# Design review: a minibinder against a HicB-like antitoxin domain

An arginine on a strand, close to a helix lined with leucines and charged side chains, marks this site on the HicB-like antitoxin domain-containing protein from Cyanophyceae. The binder is a 63-residue helical minibinder. All structures and outcomes here are computed, with effects on binding read from predicted complexes rather than measured.

Target sequence: MPLKRSGEKKMKKLKYRIVIQWSDEDNCYLVGLPDFPGQKWRTHGSTYAESVKNAEEVLESLMELYQKLGESLPEPEINKKREILQK

Starting binder: DEELVEAFKAFLEQAAKDGMEDKEIYKIMMEMFQEAEKEGPPSHSAVLQILKALIDFIDEQNQ

Computed backbone of the complex, before any changes:
Amino acid sequence: MPLKRSGEKKMKKLKYRIVIQWSDEDNCYLVGLPDFPGQKWRTHGSTYAESVKNAEEVLESLMELYQKLGESLPEPEINKKREILQK
Amino acid sequence: DEELVEAFKAFLEQAAKDGMEDKEIYKIMMEMFQEAEKEGPPSHSAVLQILKALIDFIDEQNQ
Repeated sequence: MPLKRSGEKKMKKLKYRIVIQWSDEDNCYLVGLPDFPGQKWRTHGSTYAESVKNAEEVLESLMELYQKLGESLPEPEINKKREILQK
Repeated sequence: DEELVEAFKAFLEQAAKDGMEDKEIYKIMMEMFQEAEKEGPPSHSAVLQILKALIDFIDEQNQ
């Protein structure tokens, strides 16, 4: 029996972008996951560190949700070609 | 935030009664989030609770 029960979710490196943008209006850092369609802002935090932690928690839940829905995960932007502007 | 979480849970209860497909439920919930953002960002706790409520709902339907 493999020993990879809980670690299976953490063995894969997360390659999705996290956007953290300060908002004077909301007095917080807004957090987006631009590789996922839908909401521009997914959560927020009071510091950069908290914002990253919150982003990771939301991302984990979204990935689990996509799996249960039978949806293919979005392709991370980093997999798109950057070195050449086509045409 | 507790009102928002309860609204999502109430929607899930109605979706179950209506036999709504999981993908349609997800789509409508994303639209509900978009509407909620007009009044400011939902708390992180609310976001997680709502996502987990949908995950748990899907798991219960598959039992």

Each candidate is compared with the baseline, the best design so far, and its mutations carry forward only if it replaces that baseline.

## 1. Position 52

Mutating K to M at position 52 leaves predicted binding unchanged. The lysine, on binder helix 3, only grazes target S61, and the methionine finds no lasting partner, so this position appears marginal to the interface. The starting design remains the baseline.

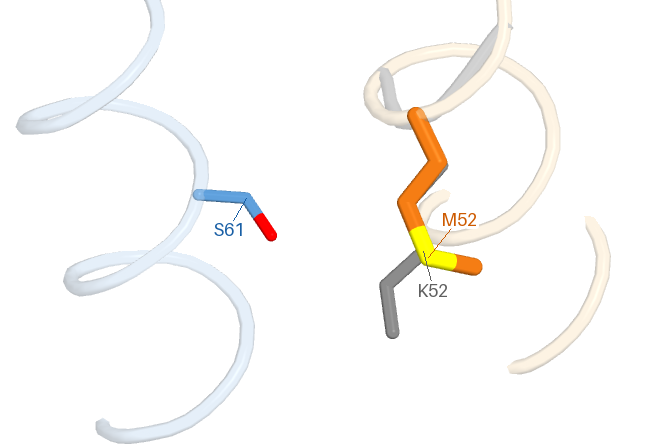
K to M at position 52, with the old side chain in gray, the new one in orange and target S61 in blue. Here and below, any dashes link polar atoms that lie close in one sampled model; a bond that most other predictions lack is treated as absent in the text.

## 2. Position 44

With H to M at position 44, predicted binding is weaker. The binder's histidine, on helix 3, hydrogen bonds to target T43, N54 and E57. Methionine lies against these residues and V58 but bonds only through its backbone, to T43. Binder L48 also loses target E57 and V58. New contacts elsewhere apparently cannot replace the histidine's polar network.

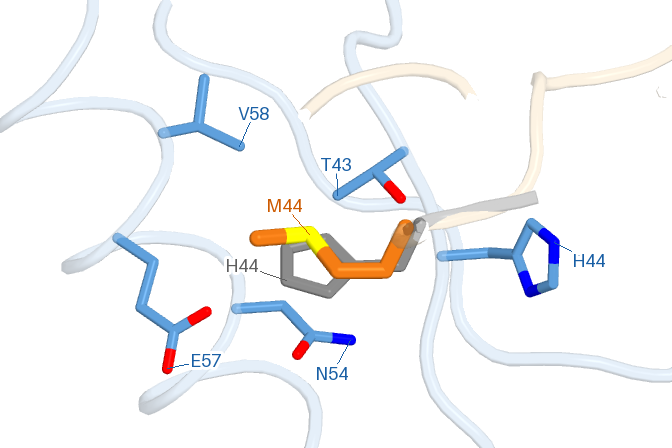
H to M at position 44, with target T43, H44, N54, E57 and V58.

## 3. Positions 52 and 58

This candidate combines K to S at position 52 with I to M at position 58, and the modelled interaction holds level. Binder S52 makes no steady contact. Binder M58 keeps the isoleucine's packing against target K68 and L69 and adds L65, which binder Y26 gives up. The exchange of nonpolar contacts may simply balance out.

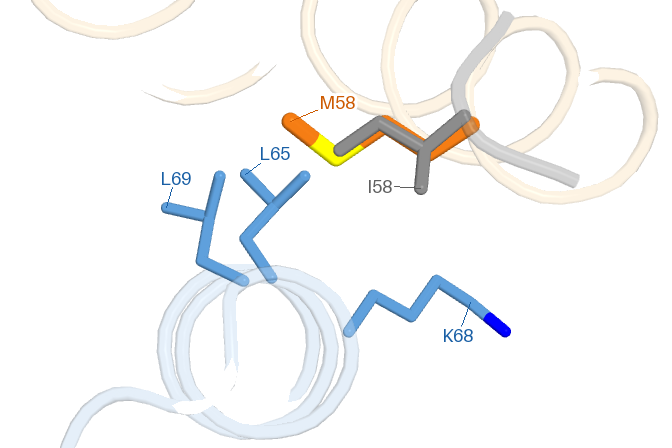
I to M at position 58, with target L65, K68 and L69.

## 4. Positions 37 and 47

Together, E to D at position 37 and V to R at position 47 are predicted to diminish binding. The shorter aspartate loses the glutamate's hydrogen bond and packing with target Q39. Arginine gains contacts over valine, lying along target R42 and T43 and bonding to the R42 backbone. Its positive charge may be unwelcome beside R42, but either mutation could be responsible.

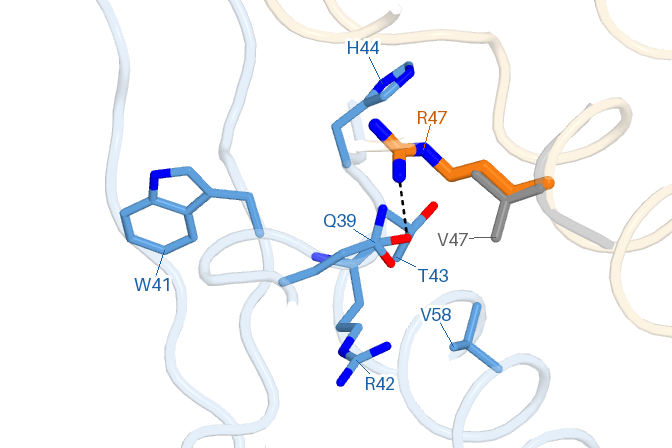
V to R at position 47, with target residues including R42, T43 and V58.

## 5. Position 30

Changing M to I at position 30 improves predicted binding. Methionine, on binder helix 2, only skims target Q39 and R42, whereas isoleucine settles against Q39. The branched, less flexible side chain plausibly gives the glutamine a firmer surface to rest on. This candidate becomes the baseline.

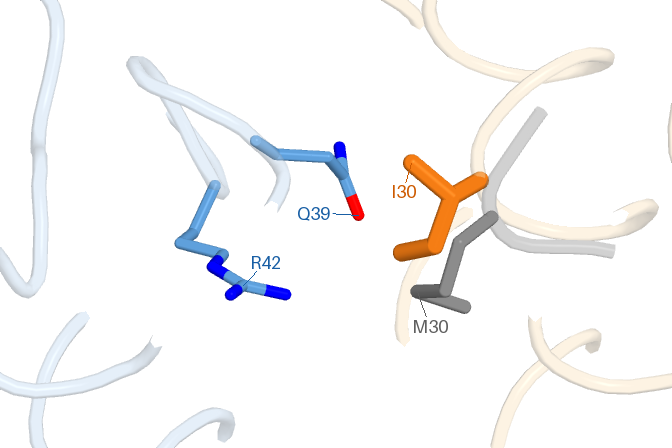
M to I at position 30, with target Q39 and R42.

## 6. Positions 55 and 59

After I to Y at position 55 and D to Q at position 59, the modelled interaction gets weaker. Tyrosine meets the same target residues as isoleucine: E64, L65 and K68. Glutamine still touches target K68 but, being neutral, cannot keep the aspartate's salt bridge. Binder I30 also loses target Q39. This pair alone does not show which mutation carries the cost.

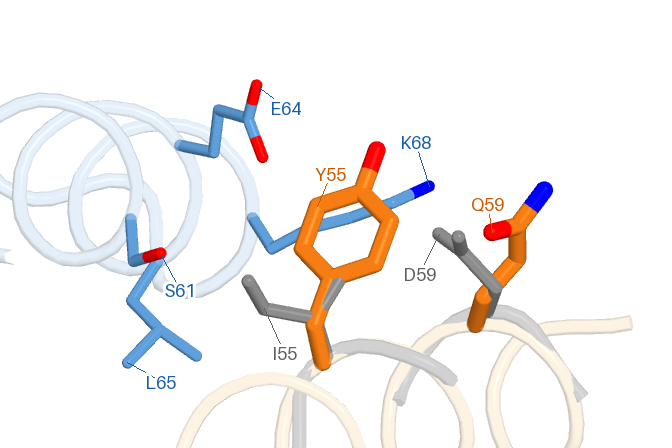
I to Y at position 55 and D to Q at position 59, with target S61, E64, L65 and K68.

## 7. Position 55

On its own, I to Y at position 55 reduces predicted binding. The ring again contacts target E64, L65 and K68, and binder L51 gains target L62, but binder I30 again separates from target Q39. Tyrosine is therefore unfavorable even with binder D59 intact, perhaps because its bulk shifts how the binder sits.

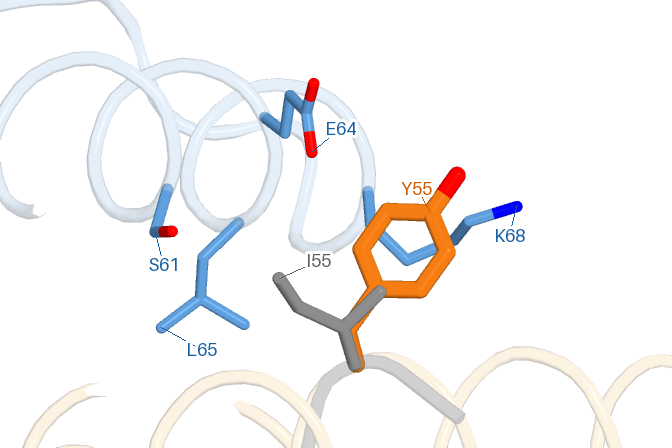
I to Y at position 55, with target S61, E64, L65 and K68.

## 8. Positions 37 and 51

Pairing E to A at position 37 with L to Y at position 51 is predicted to boost binding. In this baseline the glutamate merely brushes target W41, and alanine has no regular contact. Where leucine rests on target S61 alone, tyrosine spans V58, S61 and L62 and hydrogen bonds to R42. Its broader reach is the likelier cause, although neither mutation is tested alone. Both enter the baseline.

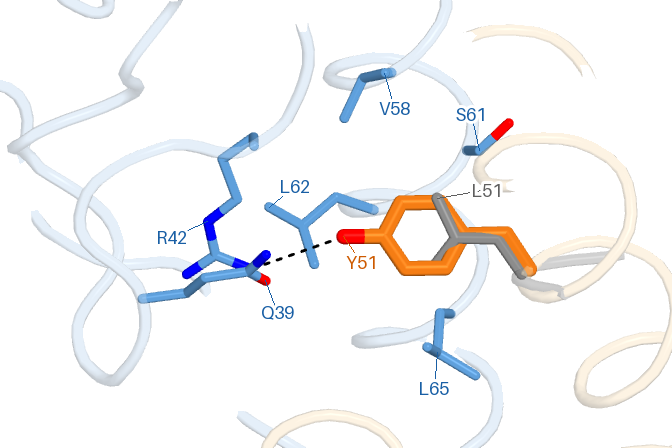
L to Y at position 51, with target residues including R42, V58, S61 and L62.

## 9. Position 30

The mutation of I to G at position 30 makes predicted binding weaker. Without a side chain, the position hardly reaches target Q39, and binder Q34 loses its hydrogen bond to the backbone of target G38. This supports a packing role for isoleucine, though glycine may also loosen helix 2.

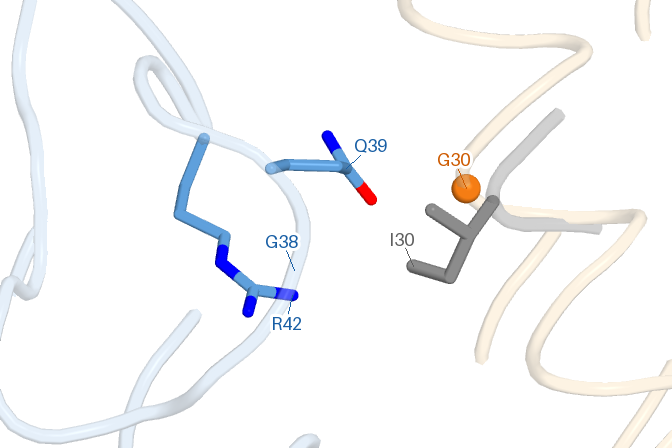
I to G at position 30, with target G38, Q39 and R42.

## 10. Position 33

With F to S at position 33, predicted binding is essentially unchanged. Serine gives up most of the ring's contact with target Q39, while binder Y26 gains a hydrogen bond to target R42. Either that bond compensates or the ring contributes little. The baseline keeps F33.

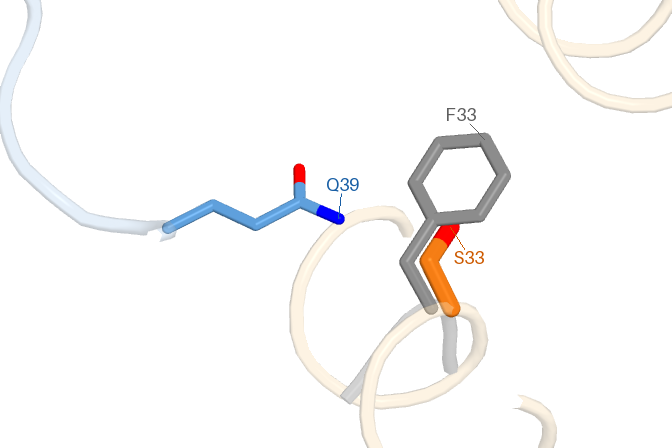
F to S at position 33, with target Q39.

## 11. Positions 51 and 55

When Y to S at position 51 accompanies I to L at position 55, predicted binding is reduced. Serine retains only a glancing contact with target S61, losing V58, L62 and the hydrogen bond to R42. Leucine preserves the isoleucine's contacts with target E64, L65 and K68. The missing ring is the more obvious explanation, though leucine's different shape could contribute.

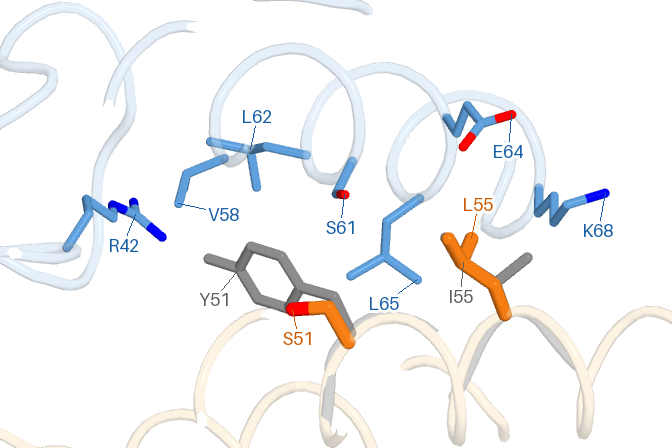
Y to S at position 51 and I to L at position 55, with target residues including R42, V58, S61, L62 and L65.

## 12. Positions 33 and 58

Combining F to L at position 33 and I to V at position 58 weakens the modelled interaction. Leucine makes only faint contact with target Q39, which binder I30 also loses. The shorter valine reaches target K68 but no longer L69. Since position 33 tolerates serine, suspicion falls on the valine, but the thinner packing around Q39 may matter too.

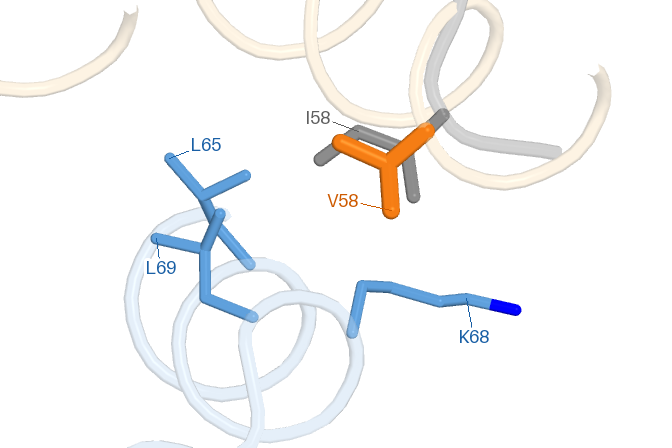
I to V at position 58, with target L65, K68 and L69.

## 13. Positions 22 and 47

With D to M at position 22 and V to I at position 47, predicted binding is stronger. Position 22 only grazes target L69 either way. Isoleucine, a carbon larger than valine, trades faint contacts with target R42 and V58 for packing against T43, which may explain the gain, though the pair is not separated.

Binder F33 loses target Q39, binder P41 loses target L30, and binder Y51 loses its hydrogen bond to target R42, suggesting that these contacts are dispensable. Both mutations join the baseline.

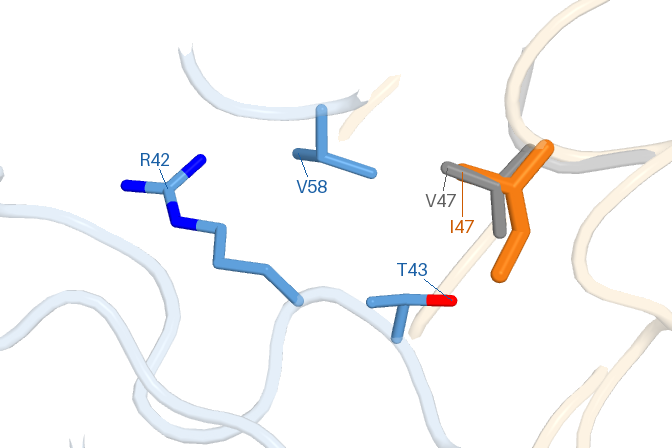
V to I at position 47, with target R42, T43 and V58.

## 14. Position 58

Mutating I to D at position 58 is predicted to diminish binding. Aspartate stays against target K68 but leaves L69, and neighboring binder D59 stops packing against K68. Binder M22 picks up target L69 without making good the loss. Despite the nearby positive charge, this spot seems to prefer a nonpolar side chain that reaches the leucine.

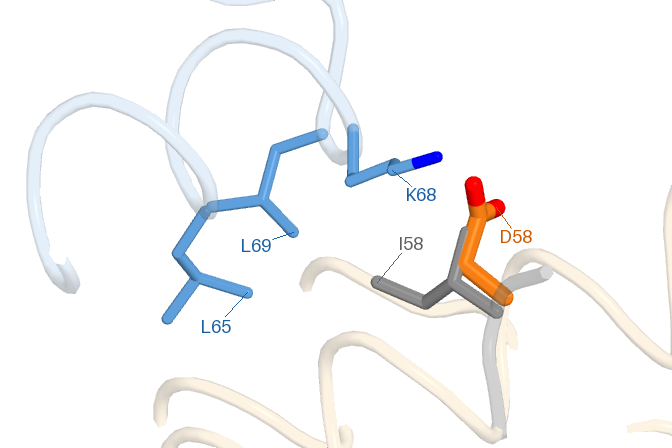
I to D at position 58, with target L65, K68 and L69.

## 15. Positions 23 and 55

This candidate carries K to E at position 23 and I to K at position 55, and its predicted binding is reduced. The first mutation turns a salt bridge with target E71 into a close approach of negative charges. The second gains a salt bridge to target E64 but abandons L65. Repulsion and lost hydrophobic packing are both plausible costs.

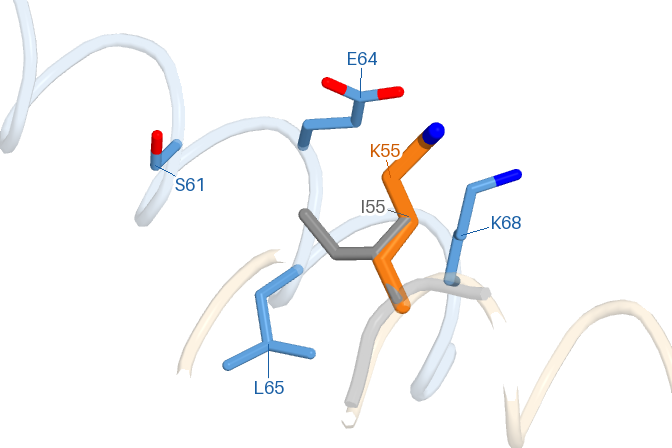
I to K at position 55, with target S61, E64, L65 and K68.

## 16. Positions 51 and 58

After Y to Q at position 51 and I to Q at position 58, the modelled interaction gets much weaker. Binder Q51 hydrogen bonds to target S61 but lacks the ring's packing across V58, S61 and L62. Binder Q58 keeps target K68 and loses L69, while binder K23 no longer packs against target E71. Removing nonpolar cover at separate points along the target helix probably explains the large drop.

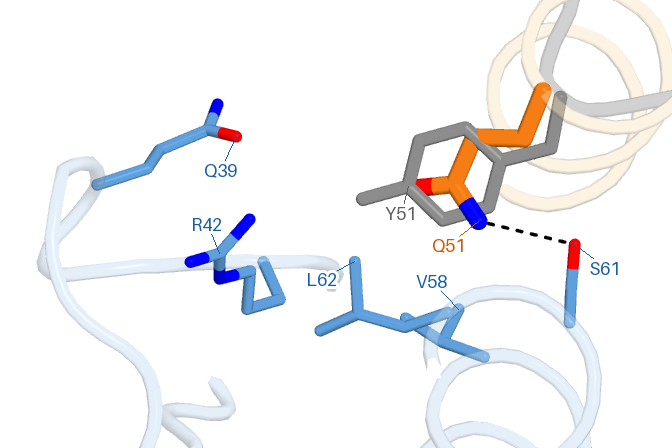
Y to Q at position 51, with target residues including V58, S61 and L62.

## 17. Positions 30 and 54

Changing I to V at position 30 and L to F at position 54 makes no appreciable difference to predicted binding. Valine still rests against target Q39, and phenylalanine takes over the contact with target L65. Both positions seem to allow some variation in hydrophobic size, although opposing effects could cancel. The baseline stands.

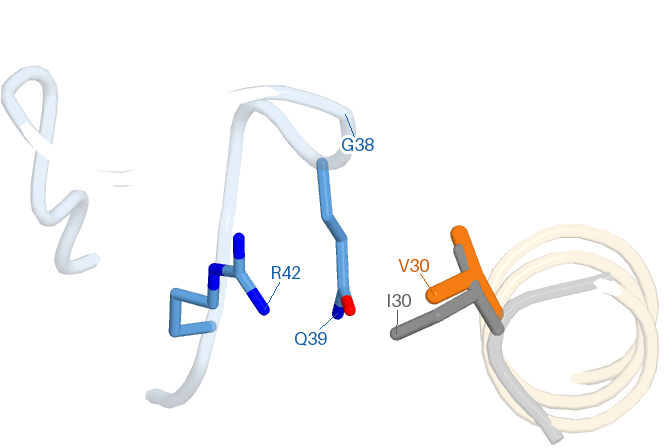
I to V at position 30, with target G38, Q39 and R42.

## 18. Positions 44 and 51

With H to T at position 44 and Y to W at position 51, predicted binding is sharply reduced. Threonine hydrogen bonds to target T43, N54 and the backbone of target H44, but misses E57. Tryptophan contacts target L65 in place of V58, S61 and L62, and binder Y26 loses target L69. The larger ring may not fit where tyrosine sits, but its cost cannot be separated from that of the threonine.

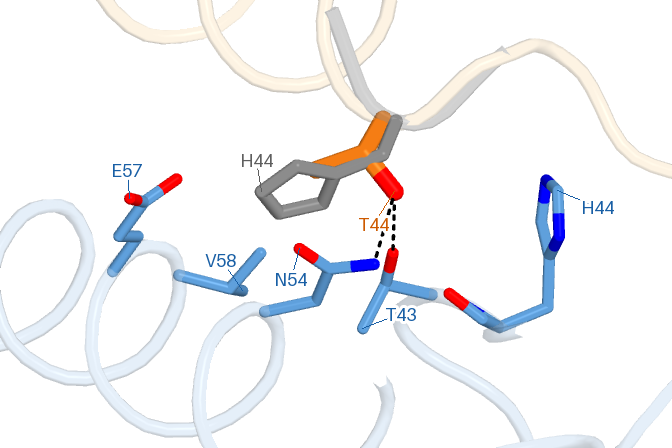
H to T at position 44, with target T43, H44, N54, E57 and V58.

## 19. Position 41

The single mutation of P to H at position 41 leaves predicted binding far weaker. Proline, in the binder loop before helix 3, lies against target H44. Histidine instead contacts target D26 and L30, with a hydrogen bond to D26. The contacts alone do not explain so large a loss. Proline's rigidity may hold the loop in shape against the target strand.

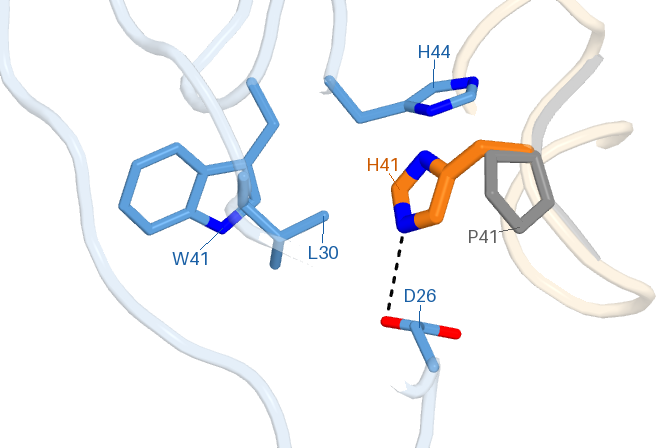
P to H at position 41, with target D26, L30, W41 and H44.

## The best design and what the target wants

Candidate 13 is the best overall, with far stronger predicted binding than the start and a confidently modelled interface. It carries D to M at position 22, M to I at position 30, E to A at position 37, V to I at position 47 and L to Y at position 51.

Final binder: DEELVEAFKAFLEQAAKDGMEMKEIYKIMIEMFQEAAKEGPPSHSAILQIYKALIDFIDEQNQ

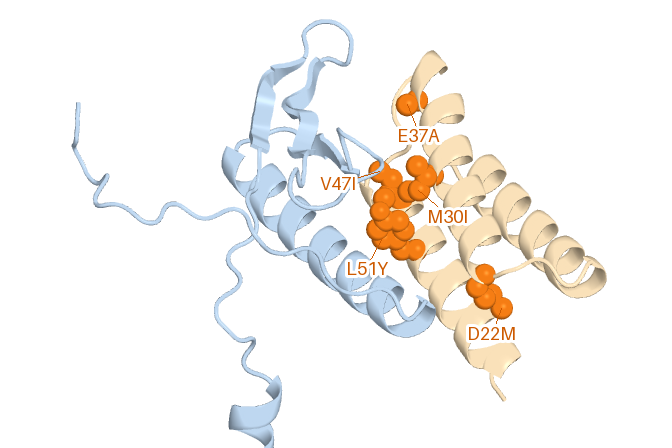
The whole final complex, with the target in pale blue, the binder in pale orange and the side chains that differ from the start as orange spheres.

The predictions favor a largely nonpolar face on binder helix 3, laid along the target helix. Tyrosine suits position 51, where it covers target V58, S61 and L62. Isoleucine suits position 55, against target L65, and position 47, against target T43. Position 58 does best with isoleucine or methionine reaching target L69, and position 54 appears to accept leucine or phenylalanine. On helix 2, the models favor a branched hydrophobic residue at position 30 against target Q39, while positions 33 and, on helix 3, 52 look more permissive.

Around that face, the predictions favor keeping binder P41 in the loop and binder H44 bonded to target T43, N54 and E57. The best model also retains salt bridges from binder K23 to target E71 and from binder D59 to target K68, though neither is tested in isolation.

The predictions argue directly against glycine at binder position 30, histidine at 41, methionine at 44, tyrosine at 55 and aspartate at 58. Paired mutations also caution against serine, glutamine or tryptophan at 51, valine or glutamine at 58, arginine at 47 and an acid facing target E71. Across these models, a new hydrogen bond or salt bridge does not rescue a candidate that gives up nonpolar packing on the target helix.